# Antibody variants against a bacterial nuclease-domain protein

The target was a bacterial Phage-Barnase-EndoU-ColicinE5/D-RelE like nuclease 2 domain-containing protein.

Target sequence: MITLFPCPYLQREVILTLEREQHITERHPDLLPQYKQYLAETLLKPLLMRRSRRANNALLFSRWFDEIRRGHYVVISVITDTVPNIHPWIITAHLSRRMSKGDIIWQRL

Starting antibody Fv, numbered sequentially along each chain: VH: QVQLVQSGAEVKKPGASVKVSCKAFGYTFTKHNVHWVRQAPGQGLEWVGWIHPKYGITNYAQKFQGRVTMTRDTSISTAYMELSRLRSDDTAVYYCARPNRRYTGLDIWGQGTMVTVSS VL: DIQMTQSPSSVSASVGDRVTIACRASESVQSRLNWYQQRPGKAPQLLIFAASSLYSGVPSRFSGSGSGTDFTLTINSLQPEDFATYYCQQDFIPPYTFGGGTKLEIK

Co-folded model of the target and the binder:
Amino acid sequence: MITLFPCPYLQREVILTLEREQHITERHPDLLPQYKQYLAETLLKPLLMRRSRRANNALLFSRWFDEIRRGHYVVISVITDTVPNIHPWIITAHLSRRMSKGDIIWQRL
Amino acid sequence: QVQLVQSGAEVKKPGASVKVSCKAFGYTFTKHNVHWVRQAPGQGLEWVGWIHPKYGITNYAQKFQGRVTMTRDTSISTAYMELSRLRSDDTAVYYCARPNRRYTGLDIWGQGTMVTVSS
Amino acid sequence: DIQMTQSPSSVSASVGDRVTIACRASESVQSRLNWYQQRPGKAPQLLIFAASSLYSGVPSRFSGSGSGTDFTLTINSLQPEDFATYYCQQDFIPPYTFGGGTKLEIK
């Protein structure tokens, strides 16, 4: 089972596999399963996008939500693989009270 | 039979605005970003921006921020690019183009709209 | 912004020649690199996407290679219809910048 999230900034859908969803749930129980809808909102209208300093083929999408545990960024790491038949996919995601590391490539407002 | 058809050529004076239309045929308009790319006479291609037709979300090259507005009307599968405060170096052919959903290269292009700005 | 530098700006060649066009990005674009052909008075046409993937209907004499910052378009055994201007474009990070173009002329 896979979930497809629209991402206008990548011009296509981003995949979350069941395996990746389970991995995030195990590693970040403060984010999944209860805040899965915020992954969708973050990919649809990110506050900022950053180039990952840790993985050359990853972009970081971040958006702040006041209602998540009294305010957190949702931070999503997306592999932007160039293989034509493979959608971009979420490798991991987490909550953070601080801005994500990486070079800023775009920021809303 | 997939195609993008643009509005006709425009002649404008400096300081005016121009609005170019781009009508989509043969595909689901709301599933693809629409890009705008311009080319001044004898020059290379310059990316202006894109709009996502379903959500109305836009992204503009910094050079055009504040002067360009991209909109769409999903009921007639049409995207628009408006450029304001025109100056002579805005003279160019303006193309709309669509990326493929699987690989993002711009695989369908409109025929281009010549915009001439002369003082 | 990511700057895309093409070289050479023009090349003269004969039918049957092998031509190589280079494109360099100012920072890594992974393999998010497209190549376009533009004939005079026409819109560009997609040749190569994802650095090396041949677009449908494009002759096999065209090939692309590279990743990261350095990319190459190769045309083997030039045909008369290949005399045109060629552009690279990165689509990794907005703005999706184009190279300055390479004009391929008949010798």
């Amino acid at each position: 089972m896979i979930t497809l999230f629209p991402c206008p900034y990548l011009q296509r859908e981003v995949i979350l596999t069941l395996e990746r969803e389970q991995h995030i749930t195990e590693r970040h129980p403060d984010l999944l399963p209860q805040y899965k809808q915020y992954l969708a909102e973050t990919l649809l209208k990110p506050l900022l996008m950053r180039r990952s300093r840790r993985a050359n083929n990853a972009l970081l999408f971040s958006r702040w939500f006041d209602e998540i545990r009294r305010g957190h960024y949702v931070v999503i790491s997306v592999i932007t693989d160039t293989v034509p038949n493979i959608h971009p996919w979420i490798i991991t995601a987490h909550l953070s009270r601080r801005m994500s590391k990486g070079d800023i490539i775009w920021q809303r407002l | 039979q997939v195609q993008l058809v643009q509005s006709g050529a425009e002649v404008k004076k400096p300081g005016a605005s121009v609005k170019v239309s781009c009508k989509a045929f043969g595909y689901t308009f709301t599933k693809h970003n629409v890009h705008w790319v311009r080319q001044a006479p004898g020059q290379g291609l310059e990316w202006v921006g894109w709009i996502h037709p379903k959500y109305g979300i836009t992204n503009y090259a910094q050079k055009f921020q504040g002067r360009v507005t991209m909109t769409r009307d999903t009921s007639i599968s049409t995207a628009y690019m408006e450029l304001s405060r025109l100056r002579s170096d805005d003279t160019a052919v303006y193309y709309c183009a669509r990326p493929n959903r699987r690989y993002t290269g711009l695989d369908i292009w409109g025929q281009g709209t010549m915009v001439t700005v002369s003082s | 912004d990511i700057q895309m530098t093409q070289s050479p700006s023009s090349v003269s060649a004969s039918v049957g020649d092998r031509v190589t066009i280079a494109c360099r990005a100012s920072e890594s674009v992974q393999s998010r690199l497209n190549w376009y052909q533009q004939r005079p008075g026409k819109a560009p046409q997609l040749l190569i996407f994802a650095a090396s993937s041949l677009y449908s209907g494009v002759p096999s004499r065209f090939s692309g290679s590279g990743s990261g910052t350095d990319f190459t378009l190769t045309i083997n055994s030039l045909q008369p219809e290949d005399f045109a201007t060629y552009y690279c474009q990165q689509d990794f990070i907005p703005p999706y910048t184009f190279g300055g173009g390479t004009k391929l002329e008949i010798k």

All structures and binding changes here were computed predictions, and none was measured.

## Heavy CDR2

We begin with heavy p.Tyr55Arg, at a tyrosine that rested against target Pro6 and Leu44. The replacement was predicted to be strongly deleterious, and the starting antibody remained the working design. No reliable complex emerged, but a flexible, charged arginine was probably a poor substitute for a ring against two nonpolar side chains.

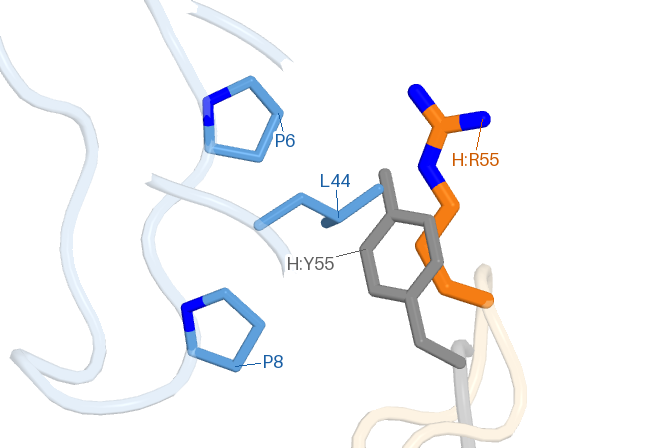
Heavy p.Tyr55Arg, with the old side chain in gray, the new one in orange, and target Pro6, Pro8 and Leu44 in blue. Only one of the repeated predictions is pictured each time, with dashes for its possible hydrogen bonds; some don't hold up in repeat predictions, and the text doesn't count them.

## Heavy CDR3 and the light-chain loops

The next design paired heavy p.Pro99Leu with light p.Ser31Thr. The proline had only grazed target Gln11, and the serine target Thr82. Together the replacements were expected to reduce affinity, and neither was kept. The binding geometry was uncertain. Losing proline may have loosened heavy CDR3, although the two effects could not be separated.

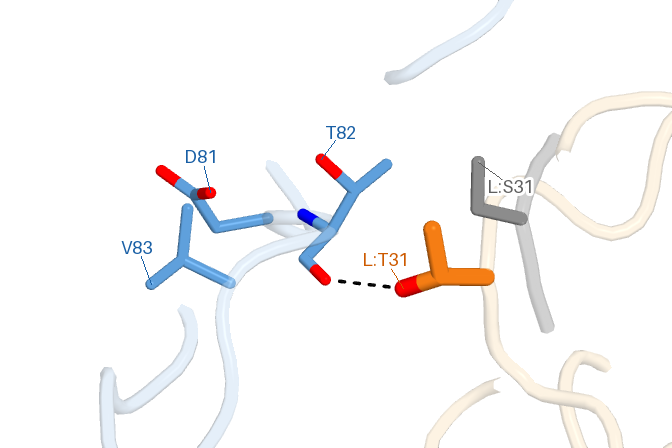
Light p.Ser31Thr near target Asp81, Thr82 and Val83.

Then came light p.Ala50Trp, at a CDR2 alanine with no consistent target contact. It was predicted to be beneficial and entered the working design. The tryptophan lay along target Asp81, Thr82, Val83 and Pro84, while light Phe92 lost its packing against target Arg51. The broad indole presumably covered surface that a methyl group could not reach.

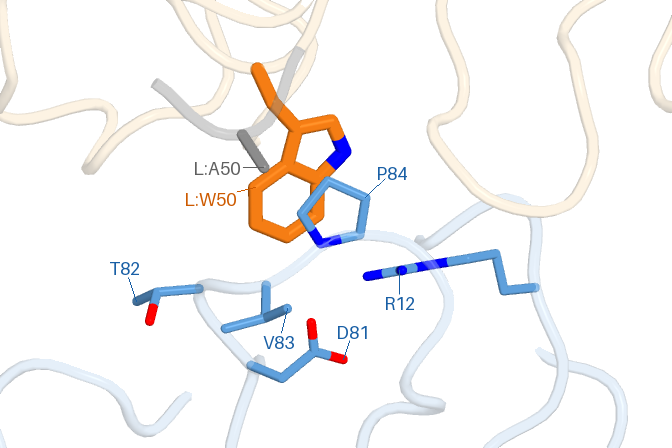
Light p.Ala50Trp with target Arg12 and Asp81 through Pro84.

Heavy p.Arg101Ile replaced a CDR3 arginine that formed a salt bridge with target Glu13. The prediction was neutral, and arginine stayed. Isoleucine merely brushed target Gln11 and Arg12, so the bridge seemed to add little, perhaps because pairing charges also costs them favorable contact with water.

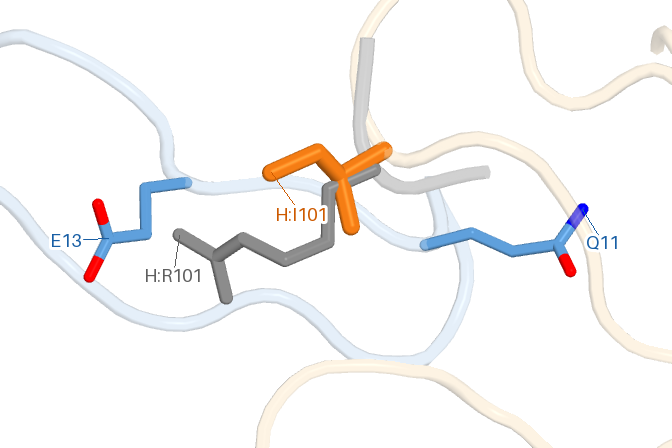
Heavy p.Arg101Ile beside target Gln11 and Glu13.

In the same loop, heavy p.Thr104Gln changed a threonine nestled against target Gln11 and Arg12. This design was expected to reduce affinity sharply and was set aside. It could not be placed reliably on the target. One possibility is that the longer glutamine did not fit a space suited to compact, branched threonine.

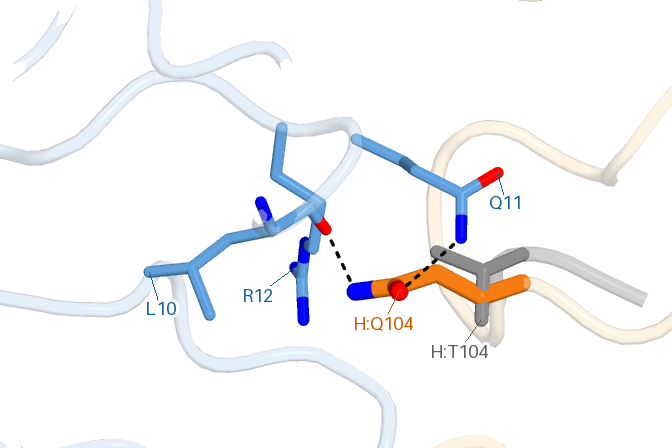
Heavy p.Thr104Gln with target Leu10, Gln11 and Arg12.

Over in light CDR3, p.Phe92Ile removed a ring that leaned on target Leu59. Affinity was predicted to be essentially unchanged, and the working design kept phenylalanine. Isoleucine made only glancing contact with target Arg51 and Leu59, which suggested that the ring was dispensable.

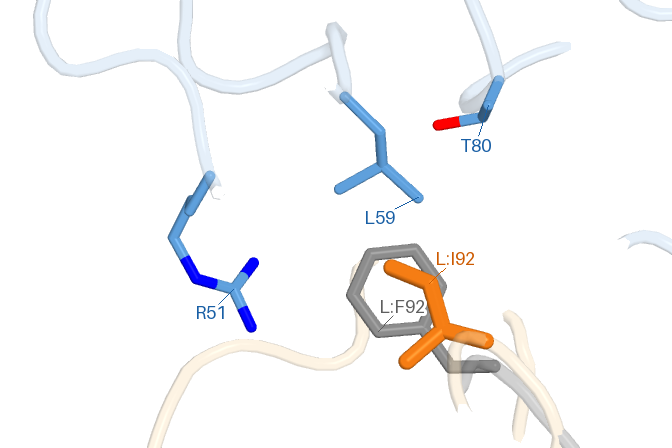
Light p.Phe92Ile with target Arg51, Leu59 and Thr80.

## The surface around target Pro8

Back in heavy CDR2, p.Trp50Val replaced a tryptophan lying against target Pro8 and Tyr9. The predicted effect was severely deleterious, so tryptophan stayed. There was no trustworthy pose to inspect, but valine was probably too small to cover the proline and tyrosine rings.

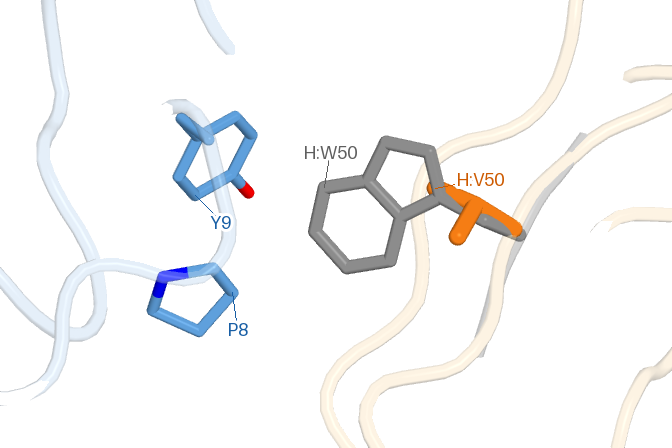
Heavy p.Trp50Val, overlaid on the earlier design's pose, with target Pro8 and Tyr9.

Heavy p.Tyr55Arg then returned, now alongside light Trp50, again replacing the ring that met target Pro6 and Leu44. It was expected to reduce affinity and was dropped. This time the contacts could be read: arginine still reached target Leu44 but not Pro6, and heavy Arg102 stopped packing against target Asn85. Both attempts pointed to a preference for the ring on this nonpolar patch.

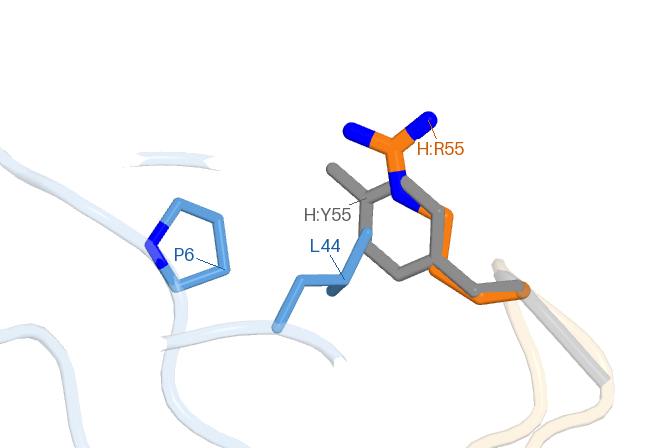
Heavy p.Tyr55Arg beside target Pro6 and Leu44.

With heavy p.Trp50Arg, a long, charged side chain took the place of the indole on target Pro8 and Tyr9. A large reduction in affinity was predicted, and the working design stood. The pose was unresolved. Taken with valine, this suggested that neither hydrophobicity nor length alone could substitute for a broad aromatic face.

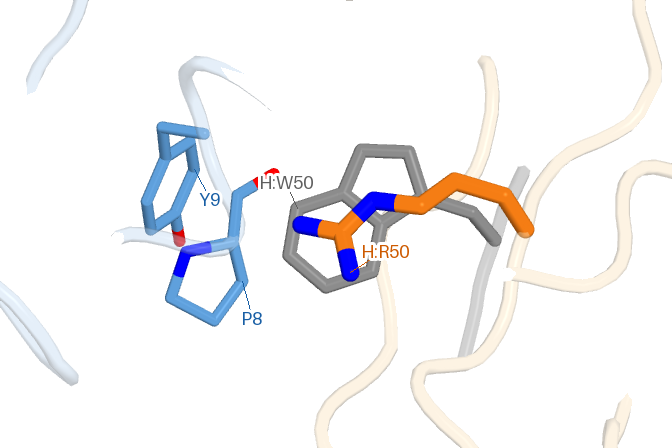
Heavy p.Trp50Arg with target Pro8 and Tyr9.

## Heavy CDR1 and the loop around target Pro84

One design combined heavy p.Asn33Phe with light p.Trp50Tyr. The asparagine had hydrogen-bonded to the backbone of target Pro8, while the tryptophan covered target Asp81 through Pro84. The pair was predicted to be highly deleterious and was not carried forward. No dependable structure resulted. Phenylalanine cannot make that hydrogen bond and tyrosine offers a smaller ring, so either or both could have been responsible.

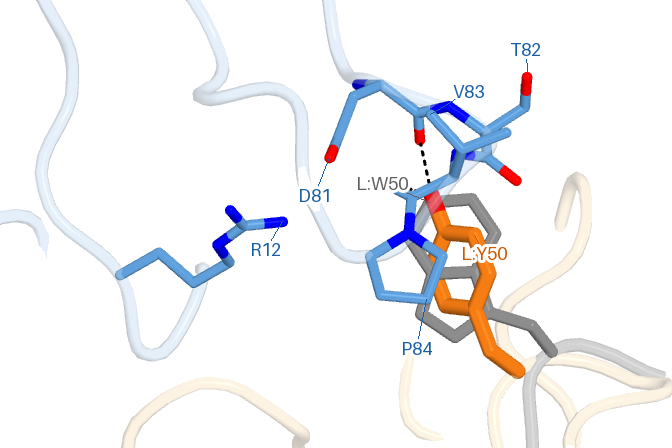
Light p.Trp50Tyr with target Arg12 and Asp81 through Pro84.

Light p.Phe49Val shortened a framework residue that touched target Pro84. It came out neutral in the prediction, and phenylalanine was retained. Valine had no lasting contact, and heavy Arg102 lost its packing on target Asn85. However, heavy Tyr103 now met target Pro84, possibly compensating.

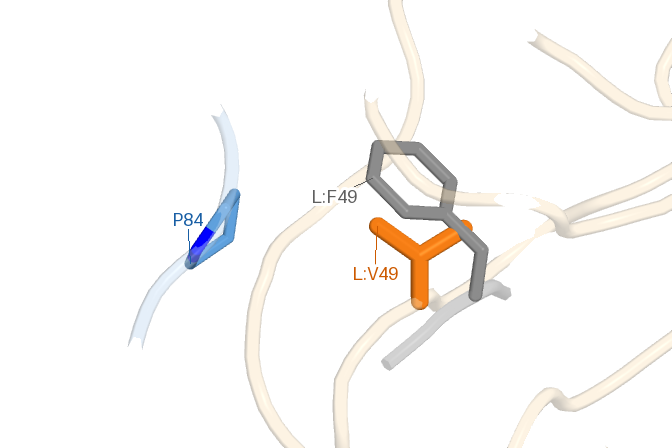
Light p.Phe49Val beside target Pro84.

## Heavy CDR2 beside target Leu44

Next was heavy p.His52Tyr, at a histidine that sat against target Pro8. This replacement was expected to enhance affinity greatly, and it joined the working design. Tyrosine contacted target Pro6 and Leu44 as well as Pro8. Heavy Tyr55 gave up target Pro6, and light Phe92 regained target Arg51. The larger ring likely spanned the nonpolar patch more completely.

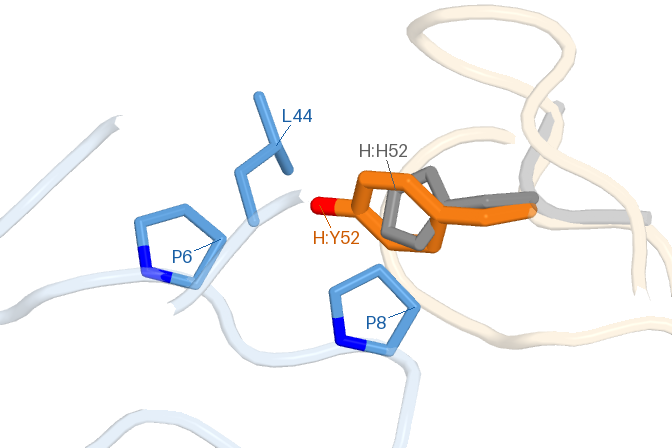
Heavy p.His52Tyr with target Pro6, Pro8 and Leu44.

## The light chain near target Arg51

In light CDR1, p.Glu27Tyr replaced the salt-bridge partner of target Arg51. The change was predicted to be deleterious, and glutamate stayed. Tyrosine hydrogen-bonded to target Arg51 and packed against both it and target Ile105, but those contacts apparently did not repay the lost charge pairing.

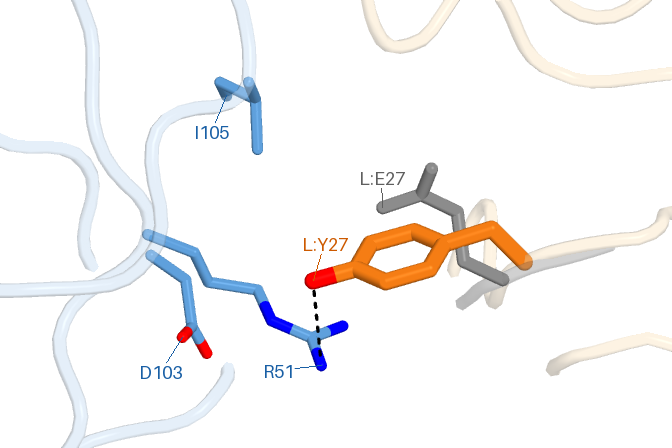
Light p.Glu27Tyr with target Arg51, Asp103 and Ile105.

Light p.Phe92Leu and p.Ile93Val came together in CDR3, where the phenylalanine touched target Arg51 and Leu59 and the isoleucine touched target Ile105. The pair was expected to enhance affinity, and both were carried forward. Valine kept the contact with target Ile105, while leucine only skimmed target Tyr9, Leu10, Arg51 and Leu59. These contacts did not explain the gain, and neither replacement was tested alone.

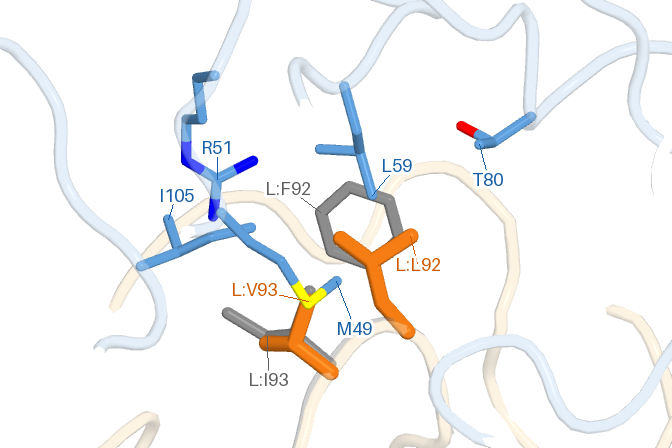
Light p.Phe92Leu and p.Ile93Val with target Met49, Arg51, Leu59, Thr80 and Ile105.

## Heavy CDR3 beside target Gln11

Heavy p.Thr104Gly removed the side chain lying against target Gln11 and Arg12. The prediction was strongly deleterious, so threonine remained. Glycine made no stable contact and the antibody shifted, with light Gln30 losing its packing on target Asp81 and light Tyr96 its packing on target Gln11. Since glutamine had also fared badly, threonine's particular size and shape probably helped seat the antibody.

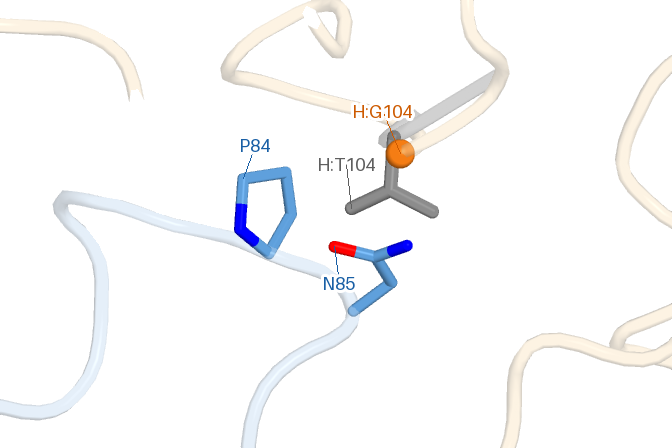
Heavy p.Thr104Gly, with the earlier antibody overlaid on the variant's pose and target Pro84 and Asn85 drawn.

## The whole interface

The best design overall carried heavy p.His52Tyr with light p.Ala50Trp, p.Phe92Leu and p.Ile93Val. Together these were expected to enhance affinity greatly over the start.

Final sequence: VH: QVQLVQSGAEVKKPGASVKVSCKAFGYTFTKHNVHWVRQAPGQGLEWVGWIYPKYGITNYAQKFQGRVTMTRDTSISTAYMELSRLRSDDTAVYYCARPNRRYTGLDIWGQGTMVTVSS VL: DIQMTQSPSSVSASVGDRVTIACRASESVQSRLNWYQQRPGKAPQLLIFWASSLYSGVPSRFSGSGSGTDFTLTINSLQPEDFATYYCQQDLVPPYTFGGGTKLEIK

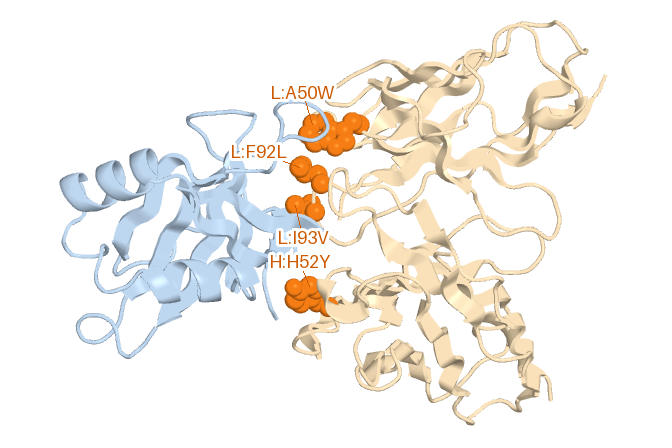
The final complex, with the target in pale blue, the antibody in pale orange and side chains that differ from the start as orange spheres.

So what did this target want from a binder? The predictions favored broad aromatic side chains on two proline-containing surfaces. Heavy Trp50, Tyr52 and Tyr55 covered the patch formed by target Pro8, Tyr9 and Leu44, and light Trp50 lay along target Asp81 through Pro84. They also favored compact threonine at heavy 104, acidic glutamate at light 27 opposite target Arg51, and the smaller aliphatic pair of light Leu92 and Val93. Heavy Arg101 and light Phe49 each tolerated the one replacement tried.

The predictions argued against valine or arginine at heavy 50, arginine at heavy 55, lengthening or removing the side chain at heavy 104, and trading the charge at light 27 for a ring. Keeping heavy Asn33, with its hydrogen bond to the target backbone, and heavy Pro99 also looked prudent, although each had been changed only as part of a pair.